# A minibinder against an HTH LytTR-type domain

A phenylalanine near the target's N-terminus offered an aromatic ring at one side of a broad site made of helices, strands and loops. The target was an HTH LytTR-type domain-containing protein from Lactobacillaceae, and the binder was a three-helix miniprotein of 79 residues. All structures and binding effects described here were computed, and none was measured.

Target sequence: MKINFEIISTILEPFITIHAAEKTPQLVQLSDEIQQLSNSLNLTGYRDTKRKMISVLEINRIQTSGKRVICQTPDGEYELHQRIYELASTLPHNLFIRTSSSEIIRIAWIKEFVLTPTGMYQIILRDGQQTYTSRRYTREIRKELLS

Starting binder sequence: SSSEGESESERQLRAILQLAFVAILVLLRRIARERRLSPEQKERLLRRYERIFKRAFASLPRFVDMYFEDLRSVIMRVR

In silico complex, binder last:
Amino acid sequence: MKINFEIISTILEPFITIHAAEKTPQLVQLSDEIQQLSNSLNLTGYRDTKRKMISVLEINRIQTSGKRVICQTPDGEYELHQRIYELASTLPHNLFIRTSSSEIIRIAWIKEFVLTPTGMYQIILRDGQQTYTSRRYTREIRKELLS
Amino acid sequence: SSSEGESESERQLRAILQLAFVAILVLLRRIARERRLSPEQKERLLRRYERIFKRAFASLPRFVDMYFEDLRSVIMRVR
């Protein structure tokens, strides 16, 4: 399959077109999957009295801090108004992994896993920060990331 | 500290890059799975598309690099 980029200055919103000899169920499934993923790439973040639309692709870590849910981005931290379990359900599963009841991490932000004596993992992030898997989520992490 | 100054042209190009990344993520994952690509074949596929994206989005090298770290993580974990 070939990919072509066309930059046209009068286009206001970018789109994807699939050109094929016929419309197959496989192509319909492909386009539906692309659409579904593209629809889930933005979240509203809050800092002080301001709102910002945050791309999911810029989020490295989401965790609880007291009663608040905070995401870490290169531009700093933002509060999210979704709960961890809601974010775990809607974030791209190929890009994010839940490490505990209170934490989700972008998989590419993980530098290293260190097996502890208790059978859980210490997770070392690319910025040197550390976290731990809970027992409940260790099995999923081993299955999805370490097998 | 946050960066606030992004031109209309830069915002539009970032939106195109993001959409293109979603498309190749879905497409390349399917190819890697259906053809049962070896690690070496996956690396060649990733390098090919990384060169294409670096050329097409030369003004956004940081975002291309970040997206291809995600893409590599996903593709190398297929099967």
């Amino acid at each position: 399959m070939k990919i072509n980029f066309e930059i046209i200055s009068t286009i206001l919103e970018p789109f994807i077109t699939i050109h094929a000899a016929e419309k197959t169920p496989q192509l319909v499934q492909l386009s539906d999957e692309i659409q579904q993923l593209s629809n889930s790439l933005n979240l509203t973040g809050y800092r002080d009295t301001k709102r910002k639309m945050i791309s999911v692709l810029e989020i490295n870590r989401i965790q609880t801090s007291g009663k608040r849910v905070i995401c870490q981005t290169p531009d700093g931290e933002y509060e999210l108004h979704q709960r961890i379990y809601e974010l775990a359900s809607t974030l791209p599963h190929n890009l994010f992994i839940r490490t505990s009841s209170s934490e989700i991490i972008r998989i590419a932000w993980i530098k290293e896993f260190v097996l502890t004596p208790t059978g859980m993992y210490q997770i070392i992030l690319r910025d040197g920060q550390q976290t731990y898997t809970s027992r409940r989520y260790t099995r999923e992490i081993r299955k999805e990331l370490l097998s | 500290s946050s960066s606030e100054g992004e031109s209309e042209s830069e915002r539009q190009l970032r939106a195109i890059l993001q959409l293109a990344f979603v498309a190749i993520l879905v497409l390349l994952r399917r190819i890697a799975r259906e053809r049962r690509l070896s690690p070496e074949q996956k690396e060649r596929l990733l390098r090919r598309y990384e060169r294409i994206f670096k050329r097409a989005f030369a003004s956004l090298p940081r975002f291309v690099d970040m997206y291809f770290e995600d893409l590599r993580s996903v593709i190398m974990r297929v099967r």

Each mutant was built on the running best and compared with it. Mutations always refer to the binder.

## The N-terminal loop and the helical face

The first mutant, S3F, was expected to make little difference. Serine in the binder's N-terminal loop had no stable partner, and phenylalanine only grazed target K52 and D75. The starting design remained the running best.

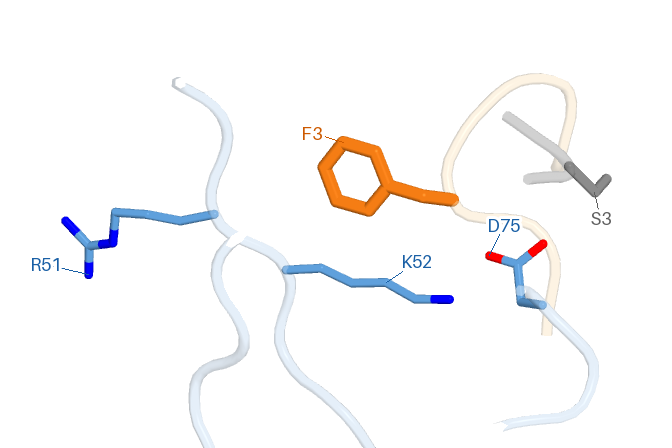
Binder S3F is shown near target R51, K52 and D75, with the old binder overlaid on the new pose, the old side chain gray, the new one orange and target residues blue. Here and below, any dashes link polar atoms that lie close in one sampled model; the description keeps to bonds found in a majority of the models.

L19V, V26P, L27V and V74S together were expected to hurt badly. No reliable complex emerged. In helix 1, binder L19 had rested against target P14, F15 and I16, binder V26 against target L30, E33 and I34, and binder L27 against target M1. Binder V74 in helix 3 had met target N94. Smaller side chains and a helix-disrupting proline could both have contributed.

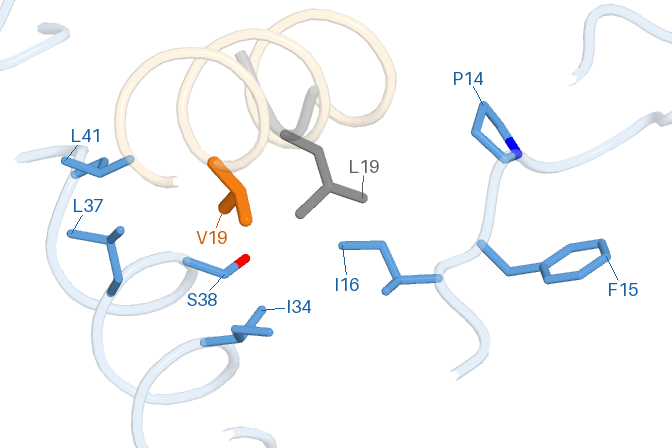
Binder L19V is shown with target P14, F15, I16 and nearby residues.

A large predicted loss also followed Q12H, A15L, F53S and R77I, which left the binding pose uncertain. Binder Q12 and R77 had hydrogen-bonded to the target backbone at I11 and N94, respectively, and binder A15 had sat against target P14. Binder F53 had no stable target contact but may have supported the fold. No single mutation could be blamed.

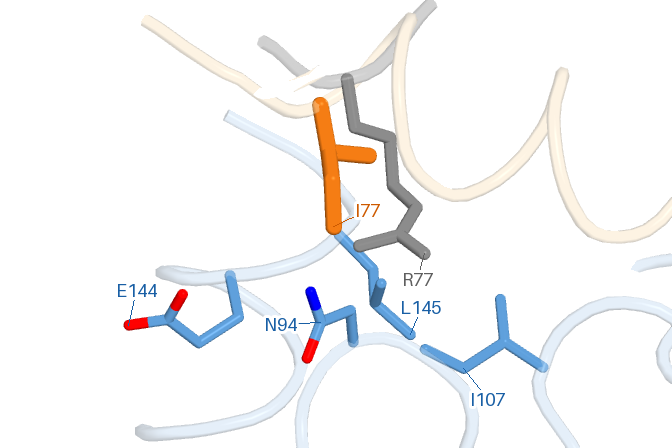
Binder R77I is shown with target N94, I107, E144 and L145.

The mutant with F21M, F57V, Y67I and E69I was likewise expected to hurt greatly, and could not be placed reliably. Binder F21 and Y67 had shared target L57, binder F57 had met target F5, and binder E69 had paired with target R126. Three rings and a charge disappeared at once, so their effects could not be separated.

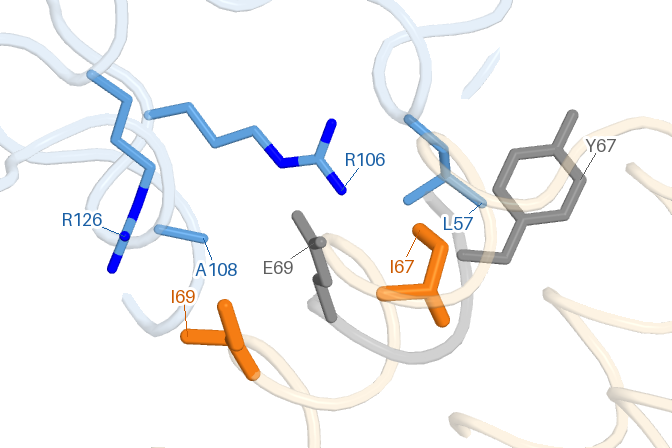
Binder E69I and Y67I are shown with target L57, R106, A108 and R126.

F57M alone was predicted to hurt severely. From the loop after helix 2, methionine still reached target F5, while contacts shifted elsewhere and binder Q18 lost its hydrogen bond to target S55. A rigid ring may have held this loop against the target better than a flexible chain could. The starting design was still the running best.

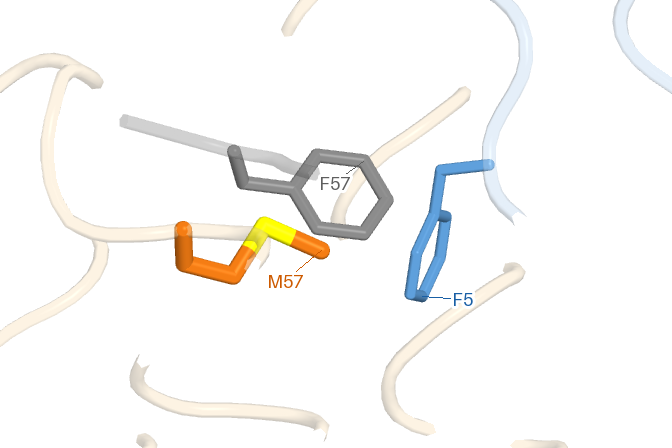
Binder F57M is shown with target F5, the old binder overlaid on the new pose.

## Helix 3 and the neighbouring side chains

D70S was expected to help. In helix 3, aspartate had lain against target L95 and formed a salt bridge with target R106. Serine hydrogen-bonded to that arginine instead, and binder M66 gained contact with target P74 and R106, including a hydrogen bond from its own backbone to the arginine. A small, neutral side chain may have fitted better beside the leucine while still offering a polar partner. This mutant became the running best.

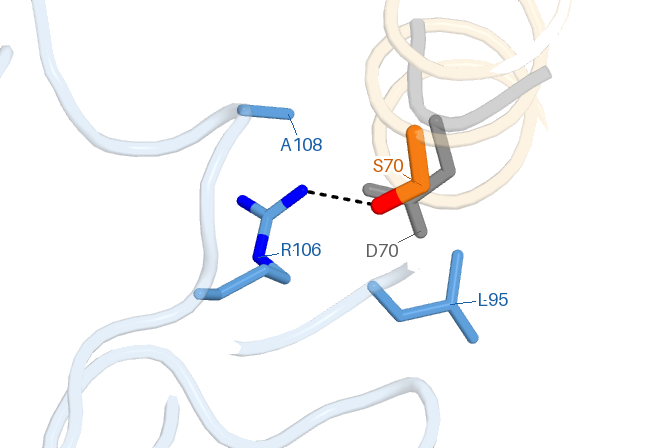
Binder D70S is shown with target L95, R106 and A108.

Combining Q12E, V22S, I31L and M66F was expected to hurt. Binder E12 lost the hydrogen bond to target I11, binder F66 no longer reached target R106, and position 31 stayed away from the target. Binder S22 gained a bond to the backbone of target S38 but gave up valine's contacts with target I34 and L41. A polar group may have suited that greasy patch poorly, though it was not tested alone.

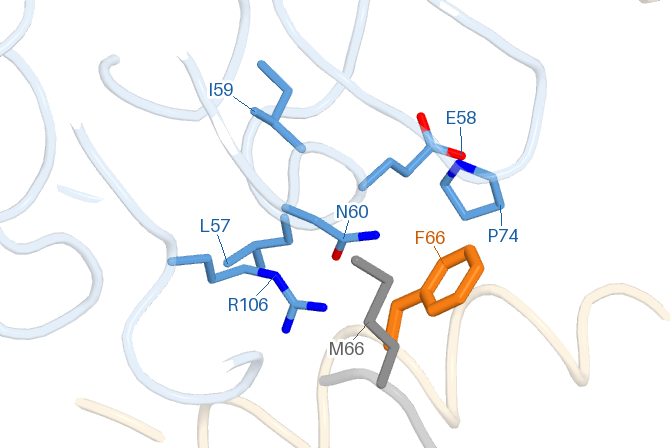
Binder M66F is shown with target E58, P74, R106 and nearby residues.

Little change was predicted for E4W, L27V, R62S and M66L together. Binder W4 brushed target K50, binder V27 kept target M1 while trading I3 for L30, and position 62 still had no stable partner. Binder L66 retained only target E58, suggesting that methionine's longer reach was dispensable. The D70S design stayed the running best.

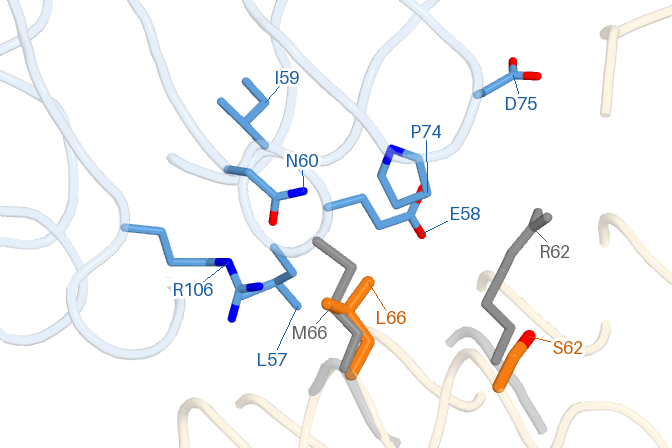
Binder M66L and R62S are shown with target E58, P74, R106 and nearby residues.

R30H was expected neither to help nor to hurt. Histidine in helix 1 kept contact with target L30 but lost arginine's contact with target Q29 and salt bridge to target E33. That ion pair was probably worth little, perhaps because water competed for both charges.

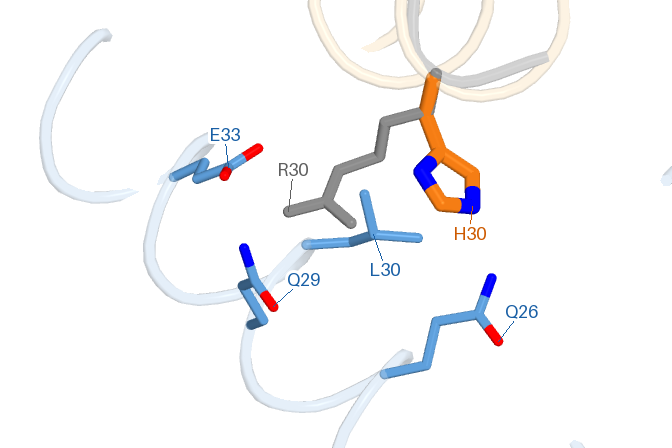
Binder R30H is shown with target Q26, Q29, L30 and E33.

With I52R, predicted binding stayed about level. Isoleucine in helix 2 had leaned on target F5, whereas arginine hydrogen-bonded to the backbone of target I3. The polar contact may have offset the lost hydrophobic one.

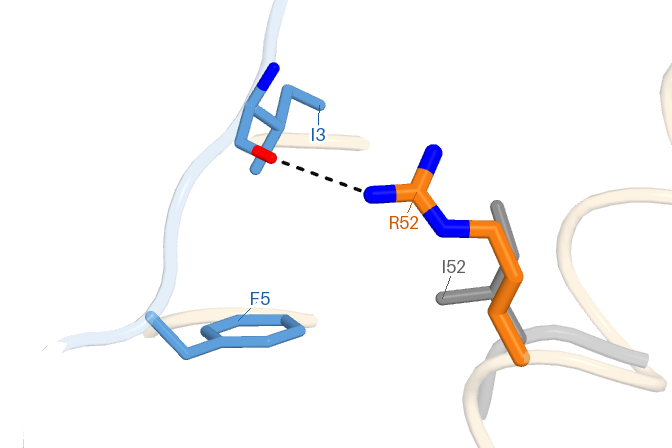
Binder I52R is shown with target I3 and F5.

F63K was also expected to have little effect. Lysine in helix 3 kept phenylalanine's contact with target E58 and added a salt bridge, but binder R14 lost its own bridge to that glutamate. One ion pair apparently replaced another, and the mutation was not kept.

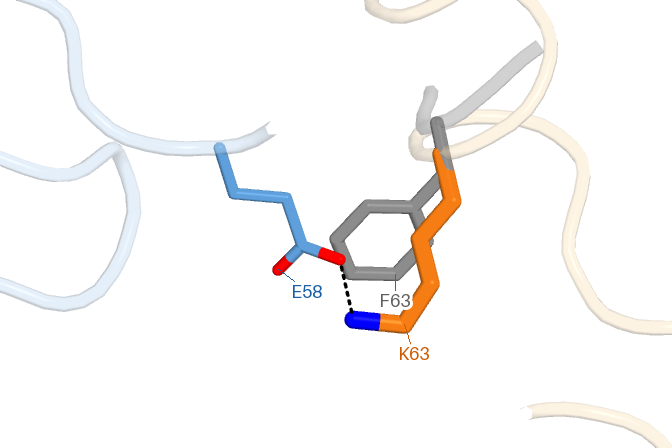
Binder F63K is shown with target E58.

Q12H, A15M, F21M and S73Y were together expected to hurt considerably. Binder M15 and Y73 made fuller contact with target P14 and I107, respectively. However, binder H12 lost the bond to target I11, binder M21 hardly reached target L57, and binder R77 exchanged its bond to target N94 for one to E144. The added bulk may have displaced the helices.

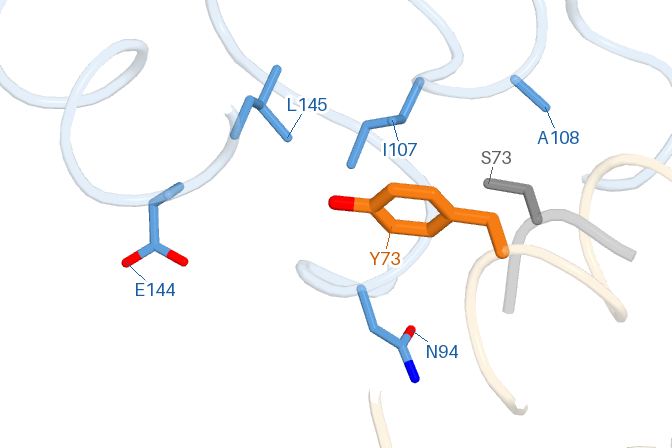
Binder S73Y is shown with target N94, I107, A108, E144 and L145.

## The target strand around R51 and the rim of the site

The mutant carrying S3F, R11K, I16A and F63K was expected to help. Binder F3 now lay against target R51, binder S2 formed a backbone-to-backbone hydrogen bond with that residue, and binder E4 paired with target R47. Binder A16 kept contact with target P14, binder K11 had no stable partner, and binder K63 again took target E58 from binder R14.

Docking the N-terminal loop along the target strand plausibly explained the gain. Yet S3F and F63K had each been neutral alone, and the other two were never isolated, so the credit belonged to the set. All four joined D70S in the new running best.

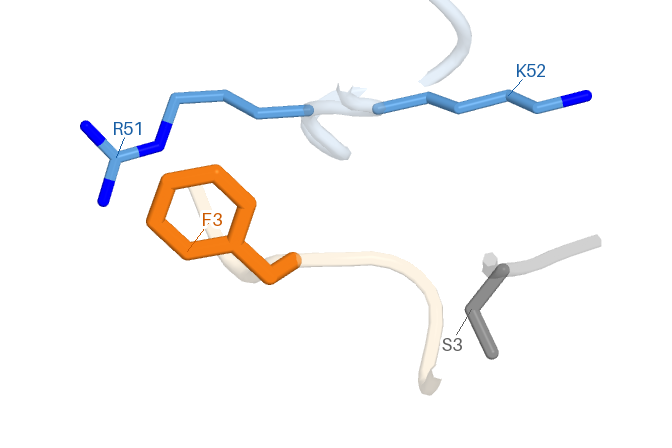
Binder S3F is shown with target R51 and K52, the old binder overlaid on the new pose.

No appreciable change was expected from R29H. Arginine in helix 1 had only skimmed target N94, and histidine found no lasting contact, so there was probably little to lose.

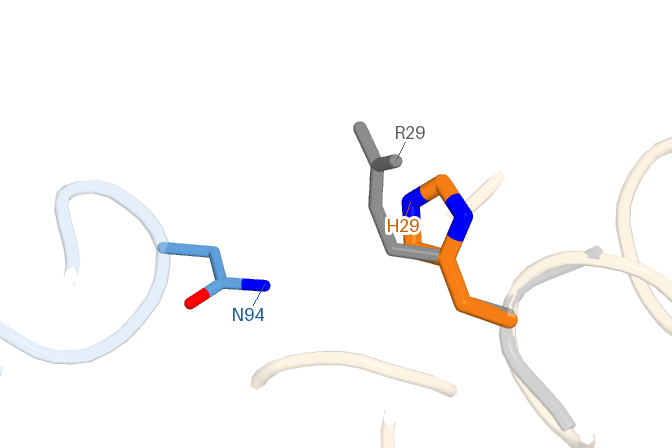
Binder R29H is shown with target N94.

R29N left the prediction much the same too. Asparagine touched target N94 as lightly as arginine had, again suggesting a peripheral position that needed no charge.

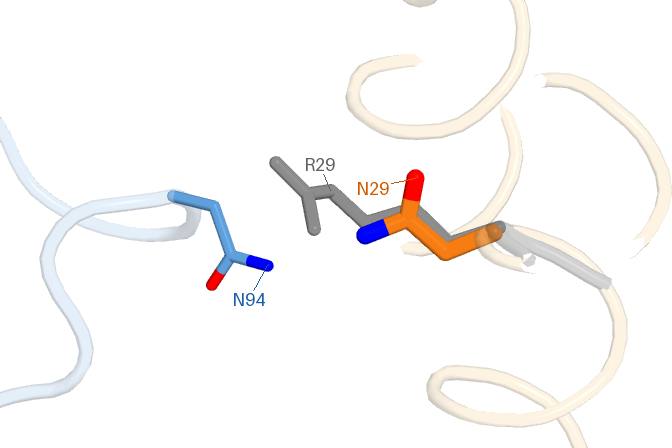
Binder R29N is shown with target N94.

M66I was predicted to be roughly neutral. Isoleucine kept target E58 but lost methionine's contacts with target P74 and R106, much as leucine had. The position appeared to tolerate several aliphatic shapes. None of these three single mutations was carried forward.

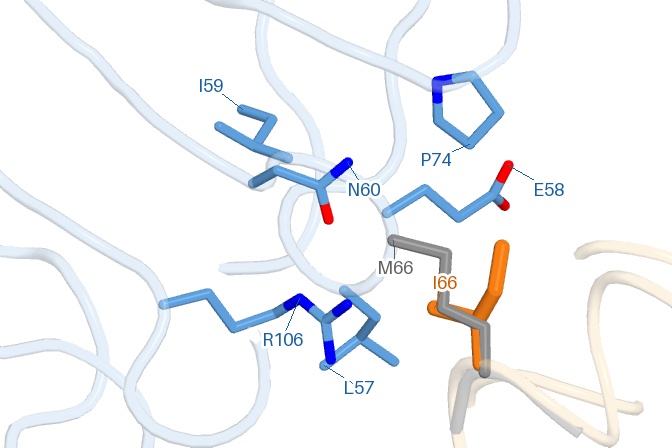
Binder M66I is shown with target E58, P74, R106 and nearby residues.

Together, F3S, A16I, K63Q and M66F were expected to hurt heavily. Binder S3 let go of target R51, and the loop's backbone bond to that residue vanished. Binder Q63 lost the salt bridge to target E58, which binder R14 regained, while binder I16 still met target P14. Binder F66 spread onto target L57 and N60, but that wider contact evidently did not make up for the other changes.

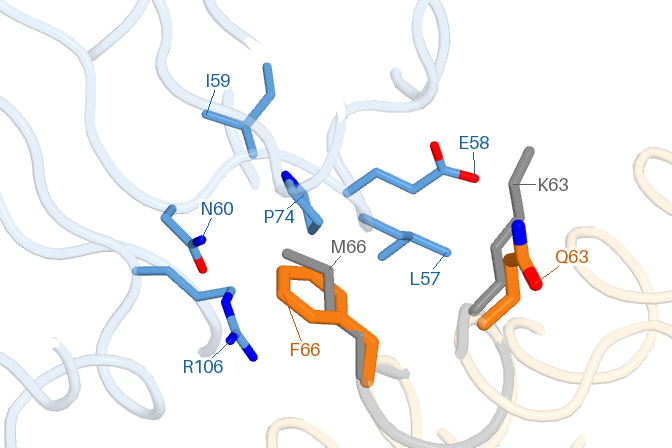
Binder M66F and K63Q are shown with target E58, N60, P74, R106 and nearby residues.

R77A on its own was expected to hurt sharply. Near the end of helix 3, arginine had laid its chain against target I107 and L145 and hydrogen-bonded to the backbone of target N94. Alanine did neither, and binder F57 also lost contact with target F5. The long side chain probably anchored this end of the binder.

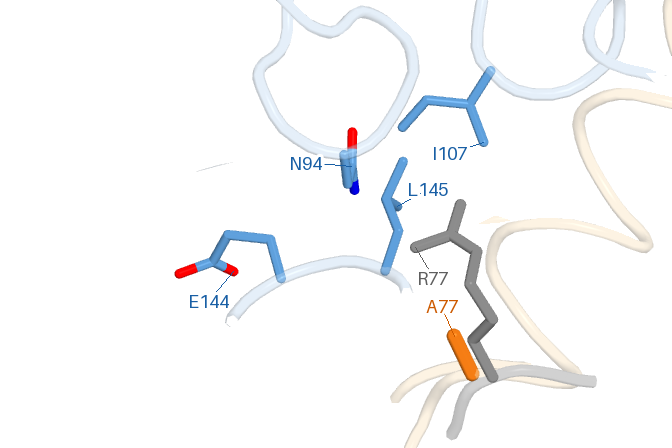
Binder R77A is shown with target N94, I107, E144 and L145.

S2Q, A16V, M66N and S70W were expected to hurt a great deal, and gave no dependable pose. Binder S2 had bonded through its backbone to target T49 and R51, binder A16 had met target P14, and binder M66 and S70 had both engaged target R106. Tryptophan may have been too large for serine's place, although the other mutations could also have been responsible.

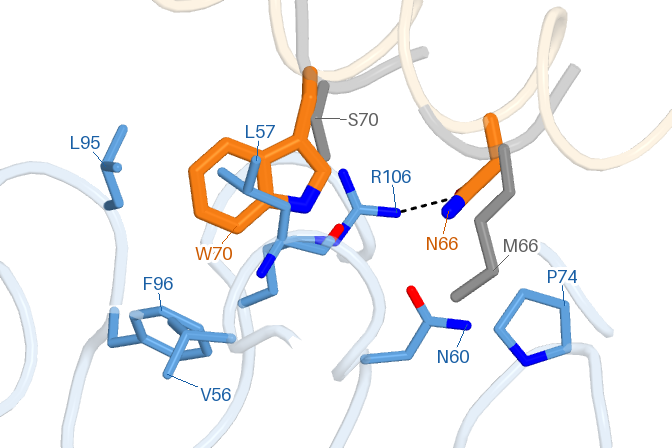
Binder M66N and S70W are shown with target P74, L95, R106 and nearby residues.

## The whole interface

The best design overall carried S3F, R11K, I16A, F63K and D70S. It was predicted to bind far better than the starting design, with a confidently modelled interface.

Final binder sequence: SSFEGESESEKQLRAALQLAFVAILVLLRRIARERRLSPEQKERLLRRYERIFKRAFASLPRKVDMYFESLRSVIMRVR

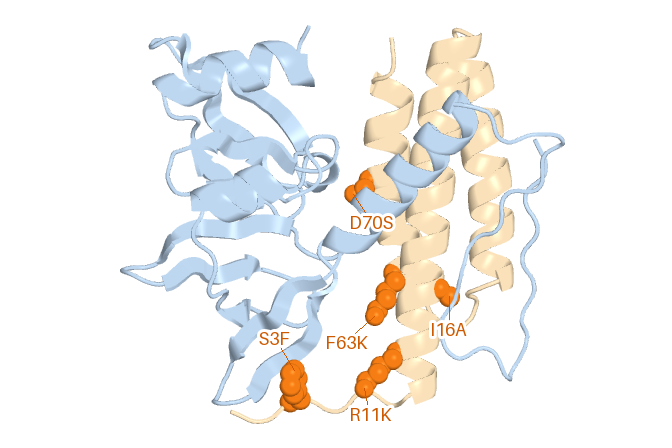
The final complex is shown with the target pale blue, the binder pale orange and the side chains that differ from the start as orange spheres.

The predictions favored a hydrophobic face on helix 1, with binder L19, V22 and V26 covering target P14 to I16, L30, I34, L37 and L41, and binder F21 and Y67 meeting target L57. These positions were changed only in groups, so their individual worth remained uncertain. Single mutations gave firmer support to an aromatic ring at binder position 57 against target F5, a long arginine at 77 reaching target N94, I107 and L145, and a small polar serine at 70 beside target R106.

The favored design also laid its N-terminal loop along target R51, with phenylalanine at binder position 3, in combination with K11, A16 and K63. Binder positions 29, 30, 52 and 66 tolerated some substitution. The predictions argued against replacing binder F57 with methionine or shortening binder R77 and, less conclusively, against proline or serine in the hydrophobic face and bulk at position 70. They gave no reason to favor a salt bridge for its own sake.